# Tuning a nanobody against Listeria RecX

The target is the regulatory protein RecX from Listeria, possibly just one domain of it: MKITAITAQQKNKERYNIFVDENYLFSVDEAVLVKFQLKKNKSLTNEEIDEIVEADEIRKGLNRAIQFLARRVRSEKEVRDYLKKQEISEVHISTVIQKLADMNYLDDAEFAKLYIKRK

The starting design is a nanobody (VHH) of 119 residues: QVQLVESGGGLVQAGGTLKLSCAASGSISTMKELAWYRQAPGKQRELVASITRFGKTYYADSVKGRFTISKDNAENTLYLRMNSLKPEDTAVYYCKATLATPYGRYAYWGQGTQVTVSS

Predicted structure:
């Protein structure tokens, strides 16, 4: 399958609509567009398309969770519930949570230690 | 608009097998994602399994190795084959389809089919 057009979304100019064999197939953030070097005439396999869509879903989930966490400390459960409400594909929520934990956004044990040390 | 109708639920003894079907009124071949959810009494609806447009599958940990999601694009039908059923699998099972467009995403839900697993 070959990319035939890439267009910016009207209400979110950081997102792009990808047309494959003249049909709309998926949308991605600019960062995913760059990461996978998506451009007109690039050929994609079915497996590559699934990989690109997965990467965009995970990145979307990460960005929304980080914004949610920037307002206050949140538990892992609160972040999971938030991502469900944000129309993030539920199959990727656990991956997003693991990535947040690896980046030290979800240290519930560290939060509890800091709170206890106040005494 | 796409309508989804589940069938194949019923009463079965523990260790038994059921096959759920979800018939769509329109094409499923272009859906971004198809999924089975379930909701037990007094619990939140939870993801059971999903399948991407090109056939990548995901399963909840509680059903891995026992359940198989599949689809038939020609028949516009999503399936869930459930083996080694347990009483805790008792729930209403819902079919979900996610359509991605250049303007956003749309989710379609079936009305559900009851699965009851007796000891």
């Amino acid at each position: 399958m070959k990319i035939t057009a890439i267009t910016a979304q009207q209400k979110n100019k950081e997102r792009y609509n990808i047309f494959v064999d003249e049909n709309y197939l998926f949308s991605v953030d600019e960062a995913v567009l760059v990461k996978f070097q998506l451009k007109k005439n690039k050929s994609l396999t079915n497996e590559e398309i699934d990989e690109i869509v997965e990467a965009d879903e995970i990145r979307k989930g990460l960005n929304r969770a980080i914004q949610f966490l920037a307002r206050r400390v949140r538990s892992e459960k609160e972040v999971r519930d938030y991502l469900k409400k944000q129309e993030i594909s539920e199959v990727h929520i656990s991956t997003v949570i693991q990535k947040l934990a690896d980046m030290n956004y979800l240290d519930d044990a560290e939060f509890a230690k800091l709170y206890i040390k106040r005494k | 608009q796409v309508q989804l109708v589940e069938s194949g639920g019923g009463l079965v003894q523990a260790g038994g097998t059921l096959k759920l079907s979800c018939a769509a009124s329109g094409s499923i071949s272009t859906m971004k994602e198809l999924a089975w959810y379930r909701q037990a009494p007094g619990k939140q609806r939870e993801l059971v399994a999903s399948i991407t447009r090109f056939g990548k599958t995901y399963y909840a940990d509680s059903v891995k190795g026992r359940f198989t999601i599949s689809k038939d694009n020609a028949e516009n039908t999503l399936y869930l084959r459930m083996n080694s059923l347990k009483p805790e699998d008792t729930a209403v099972y819902y079919c979900k389809a996610t359509l991605a467009t250049p303007y956003g995403r749309y989710a379609y839900w079936g009305q559900g089919t009851q699965v009851t697993v007796s000891s």

Residues are numbered sequentially along each chain, not by an antibody scheme. Nothing is measured in a lab: structures and outcomes alike are computer predictions.

The binder's CDR2 lies against an acidic target helix. There Thr52 hydrogen-bonds to the target's Asp50, Lys56 forms a salt bridge with Glu54, and Phe54 rests on Met1, Asn46, Ile49 and Asp50. The binder's Lys32 (CDR1) and Arg105 (CDR3) both pair with the target's Glu57, while Thr101 and Pro102 (CDR3) reach Tyr24 on a target strand. Finally, the binder's Glu33, Tyr37, Leu47 and Tyr58 meet the target stretch from Ser89 to His92.

## Y58I and T101V

The mutant with Y58I in CDR2 and T101V in CDR3 is predicted to bind far worse than the starting design. The binder's Tyr58 ordinarily lies against the target's Val91 and His92, and Thr101 has a backbone hydrogen bond with Tyr24. The mutant cannot be placed reliably, so its contacts are unknown. Losing the broad aromatic ring may matter, but the two changes cannot be separated.

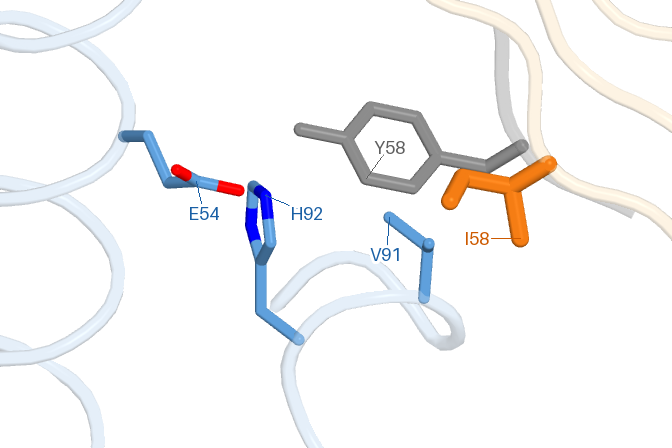
Y58I beside the target's Glu54, Val91 and His92, with the old side chain gray, the new one orange and target residues blue. Each close-up shows one of several predicted models, with close polar atoms joined by dashes; the text goes by what most predictions agree on, which may be fewer bonds.

## A100P and Y103W

Combining A100P and Y103W in CDR3 gives much worse predicted binding. The original Ala100 and Tyr103 only graze the target's Tyr24 and Lys11, respectively, yet no dependable pose emerges once they are replaced. Proline restricts the backbone and tryptophan adds bulk, so either might disturb the loop.

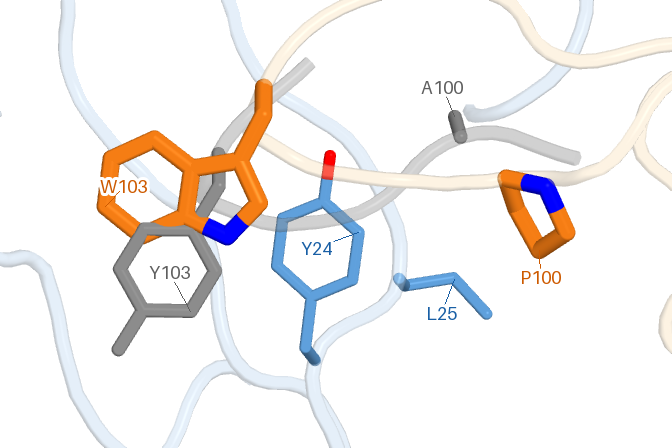
A100P and Y103W with the target's Tyr24 and Leu25.

## F54I and Y103N

With F54I in CDR2 and Y103N in CDR3, the nanobody is predicted to bind far worse. Phe54 spans the target's Met1, Asn46, Ile49 and Asp50, whereas isoleucine reaches only Asp50. The binder's Arg53 also leaves Leu25 for a hydrogen bond with Asn46, and Asn103 loses the faint contact with Lys11. The lost ring packing is a plausible cause, though it is not tested alone.

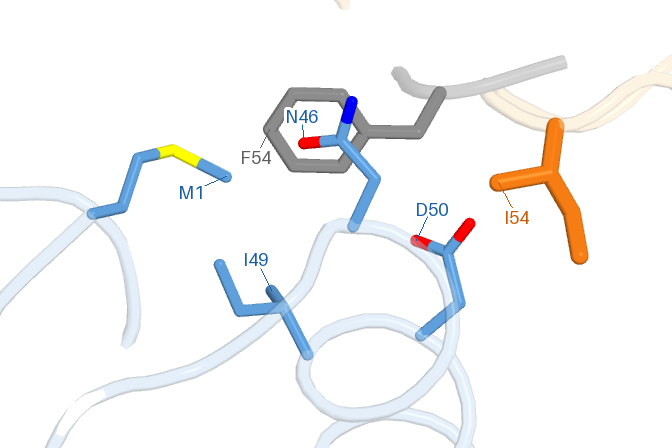
F54I against the target's Met1, Asn46, Ile49 and Asp50.

## T52A

The CDR2 change T52A is predicted to bind better. Threonine hydrogen-bonds to the target's Asp50, while alanine simply packs against it. In exchange, the binder's Phe54 and Gly55 gain backbone hydrogen bonds with Asp50, and Phe54 reaches Leu25. A small side chain with no hydroxyl seems to let the loop itself close around the aspartate. This mutant becomes the best design so far and the basis for further changes.

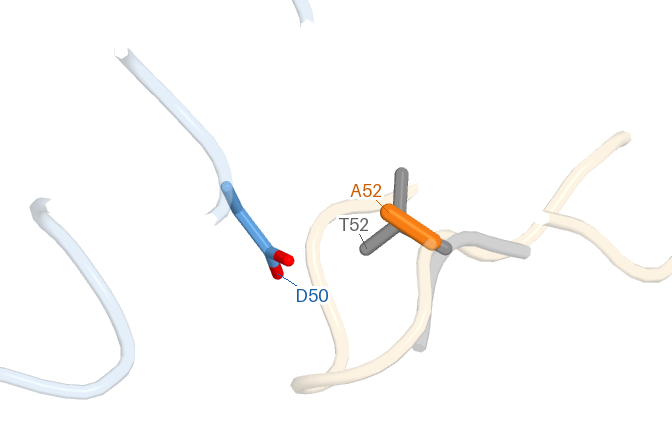
T52A next to the target's Asp50.

## E33N, R53Y and A100V

Adding E33N in CDR1, R53Y in CDR2 and A100V in CDR3 makes predicted binding far worse. Asn33 loses the light touch that Glu33 has on the target's Ser89. Tyr53 lies on Leu25 as arginine does, and Val100, like alanine, just brushes Tyr24. These small differences do not explain so large a drop.

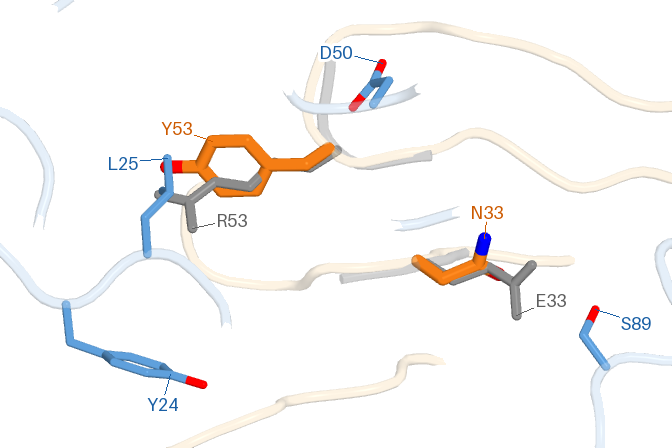
R53Y and E33N with the target's Tyr24, Leu25, Asp50 and Ser89.

## T30N, L34M and Y103D

A mutant carrying T30N and L34M in CDR1 and Y103D in CDR3 is predicted to bind about as well as the best design so far. None of these positions holds a lasting contact with the target, before or after, which may explain the tolerance. Elsewhere, the binder's Arg53 gains a hydrogen bond to the backbone of the target's Leu25 as Phe54 slips off that residue. The changes are not kept.

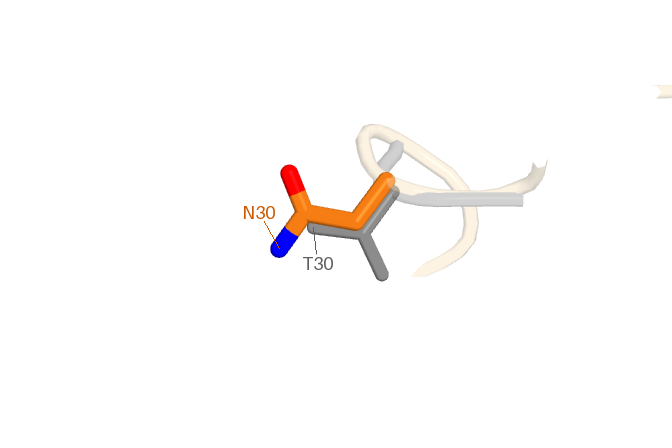
T30N, with no target residue near enough to be drawn.

## K56W

Predicted binding is far worse with K56W in CDR2. In the best design so far, Lys56 packs against the target's Asp50, has a backbone hydrogen bond with it and forms a salt bridge with Glu54. With tryptophan, no convincing pose is found. A bulky, neutral ring is probably a poor substitute for a flexible positive chain on this acidic helix.

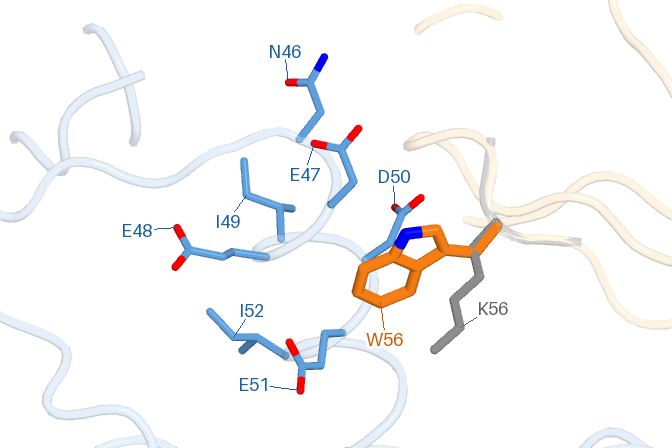
K56W laid onto the earlier design's pose, beside the target's Asn46 to Ile52.

## K56R

K56R, at the same position, leaves predicted binding essentially unchanged. Arginine preserves the contacts with the target's Asp50 and the salt bridge with Glu54, and adds packing against Glu54. Long, positive side chains appear interchangeable here, and Lys56 stays.

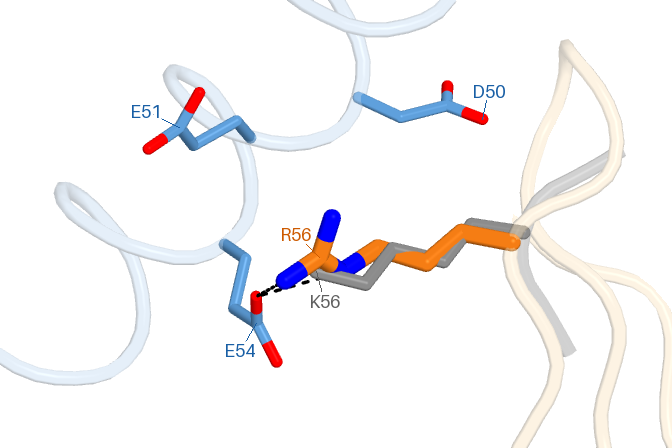
K56R with the target's Asp50, Glu51 and Glu54.

## R105L

The CDR3 mutant R105L is predicted to bind about the same as the best design so far. Arg105 pairs with the target's Glu57 but also sits near its positive Lys60. Leucine gives up both attraction and repulsion and leans on Glu87, so the effects may cancel. The binder's Lys32 also gains contact with Val53, while Phe54 leaves Leu25. The change is set aside.

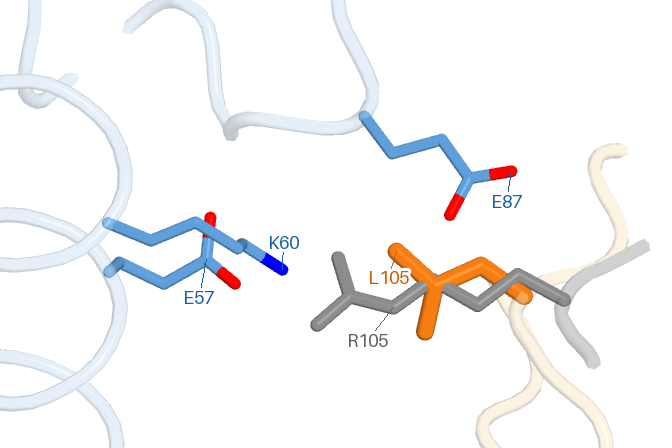
R105L near the target's Glu57, Lys60 and Glu87.

## P102L

P102L in CDR3 makes no clear difference to predicted binding. Proline rests on the target's Tyr24, and the longer leucine reaches Asn17 and Phe19 as well, while the binder's Phe54 loses Leu25. Touching more of the target is not necessarily an improvement, and Pro102 remains.

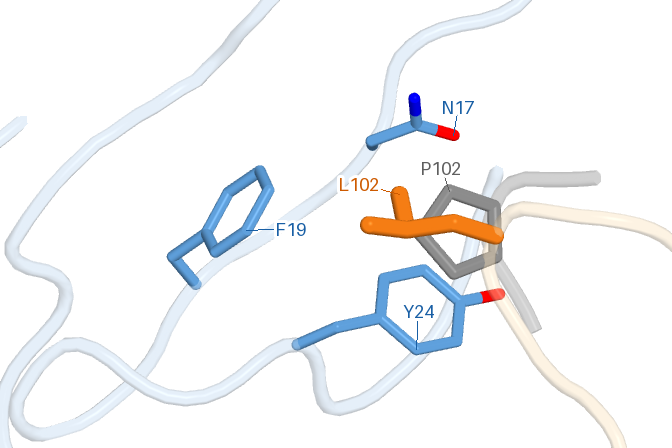
P102L against the target's Asn17, Phe19 and Tyr24.

## A52S

With A52S in CDR2, the design is predicted to bind worse. Serine restores a hydrogen bond to the target's Asp50, but the binder's Gly55 and Lys56 lose their backbone bonds to it. Phe54 also leaves Leu25, though Lys32 gains Val53. Since both serine and threonine trail alanine, a hydroxyl here likely competes with the backbone for the aspartate.

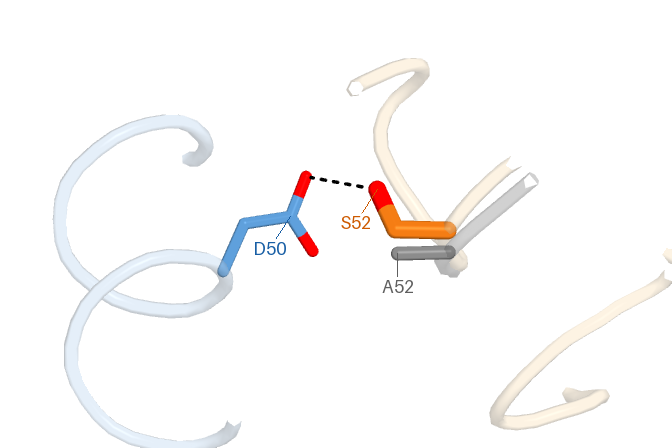
A52S next to the target's Asp50.

## R105K

The predicted binding of R105K, in CDR3, is level with the best design so far. Lysine reproduces both the salt bridge with the target's Glu57 and the awkward closeness to Lys60, and the binder's Lys32 picks up Val53. With leucine faring similarly, the charge at this position seems to bring little net benefit. Arg105 stays.

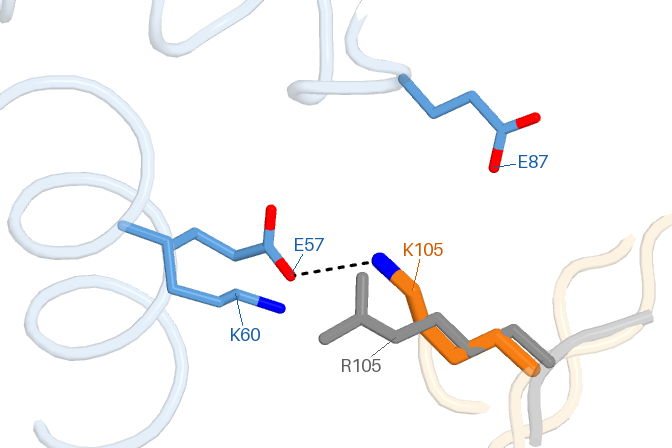
R105K near the target's Glu57, Lys60 and Glu87.

## F54Y, K56N and A100Y

Together, F54Y and K56N in CDR2 and A100Y in CDR3 are predicted to bind much worse. Tyr54 retains most of phenylalanine's contacts, missing only the target's Leu25. Asn56 still touches Asp50 but loses the backbone bond to it and the salt bridge with Glu54. Tyr100 packs against Phe26 and Val53 and hydrogen-bonds to Glu57, while the binder's Lys32 loses its salt bridge to that glutamate.

The broken charge pairs may outweigh these gains, and new backbone bonds to the target's Gln9 and Glu87, but no single change can be blamed.

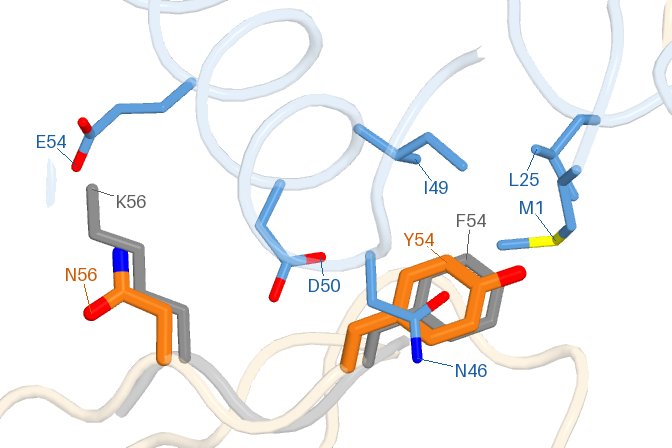
F54Y and K56N with the target's Met1, Leu25, Asn46, Ile49, Asp50 and Glu54.

## A100P

On its own, A100P in CDR3 is predicted to bind worse. Like alanine, proline only skims the target's Tyr24, and it also brushes Leu25. The binder's Pro102 gains a backbone bond with Gln9, and Lys32 replaces Arg105 as the positive charge close to the target's Lys60. These shifts suggest that proline reshapes the loop, although they do not clearly account for the loss.

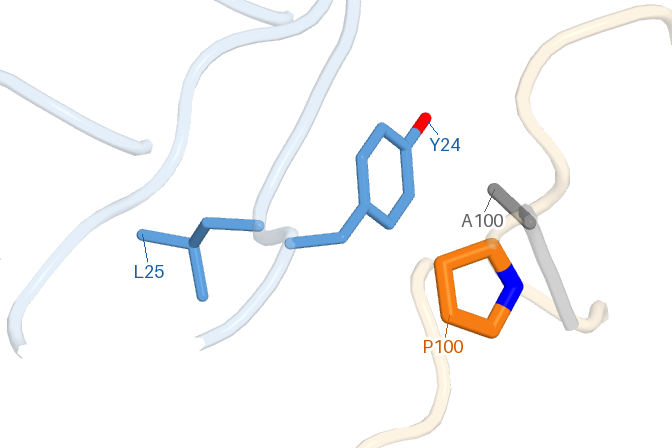
A100P beside the target's Tyr24 and Leu25.

## S50A, K56R and R105L

The mutant combining S50A and K56R in CDR2 with R105L in CDR3 is predicted to bind better. Ser50 has no stable target contact, whereas Ala50 lightly touches the target's Val91. Arg56 keeps lysine's interactions and adds packing against Glu51 and Glu54. Leu105 drops both the Glu57 salt bridge and the repulsion from Lys60 without finding a regular partner, and Phe54 leaves Leu25.

K56R and R105L are each neutral alone, so the gain could come from S50A or from the combination. All three join T52A in the best design so far.

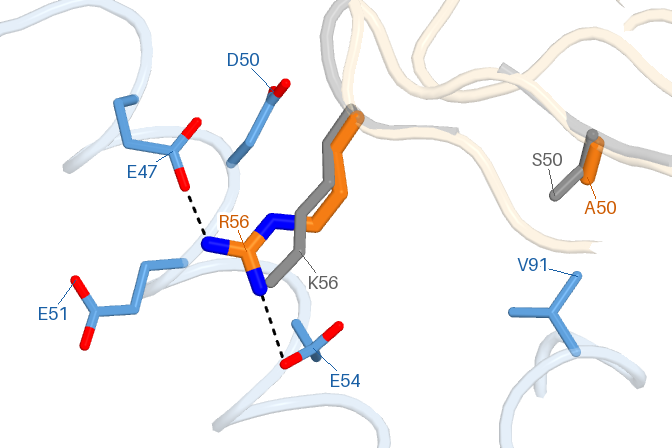
K56R and S50A with the target's Glu47, Asp50, Glu51, Glu54 and Val91.

## T98I and L99E

Adding T98I and L99E in CDR3 gives better predicted binding. Thr98 has no consistent target contact, but Ile98 packs against the target's Ile88 and Ser89. Position 99 stays off the target as either leucine or glutamate. Nearby, the binder's Leu105 settles on Ile88, while Lys96 and Tyr37 gain hydrogen bonds to the backbones of Ile88 and Glu90, respectively. A small hydrophobic cluster around Ile88 is a likely explanation, though L99E may contribute indirectly. Both changes are kept.

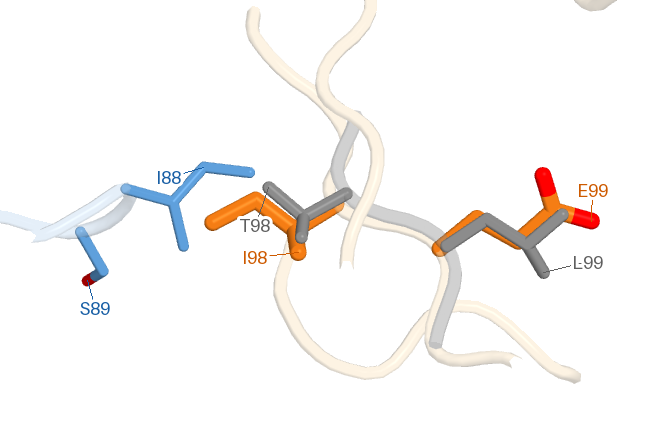
T98I and L99E with the target's Ile88 and Ser89.

## The final design

The best design overall carries S50A, T52A, K56R, T98I, L99E and R105L. It has a confidently modelled interface and is predicted to bind far better than the starting design.

Its sequence is: QVQLVESGGGLVQAGGTLKLSCAASGSISTMKELAWYRQAPGKQRELVAAIARFGRTYYADSVKGRFTISKDNAENTLYLRMNSLKPEDTAVYYCKAIEATPYGLYAYWGQGTQVTVSS

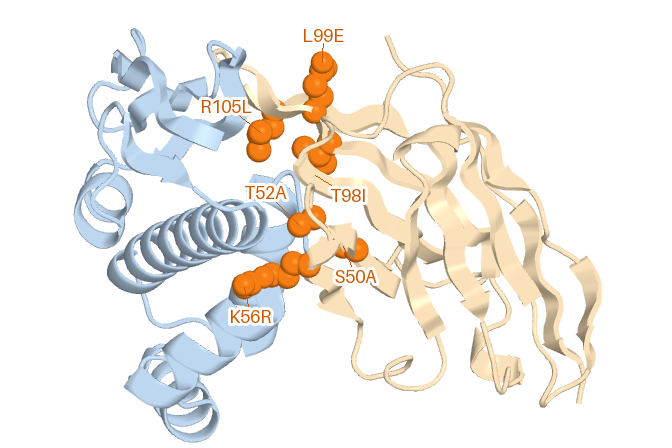
The whole final complex, with the target pale blue, the binder pale orange and side chains that differ from the start as orange spheres.

## What RecX wants from a binder

On the target's acidic helix, the predictions favor a CDR2 backbone wrapped around Asp50. That goes with alanine at binder position 52 and a long positive side chain, lysine or arginine, at 56 to pair with Glu54. The binder's Lys32 supplies a salt bridge to Glu57. Its aromatic Phe54 and Tyr58 cover the surfaces around the target's Ile49 and Val91 and look worth keeping, although neither is changed alone.

At the target's Ile88 to Val91 loop, the predictions favor nonpolar packing from the binder's Leu47, Ile98, Leu105 and Ala107, with hydrogen bonds from Glu33, Tyr37 and Lys96. Thr101 and Pro102 hold the target's Tyr24, and leucine is also tolerated at 102.

The predictions argue against a hydroxyl at binder position 52, tryptophan at 56 and proline at 100. Larger side chains at 100 appear only in combinations that fare poorly, so alanine is the cautious choice there.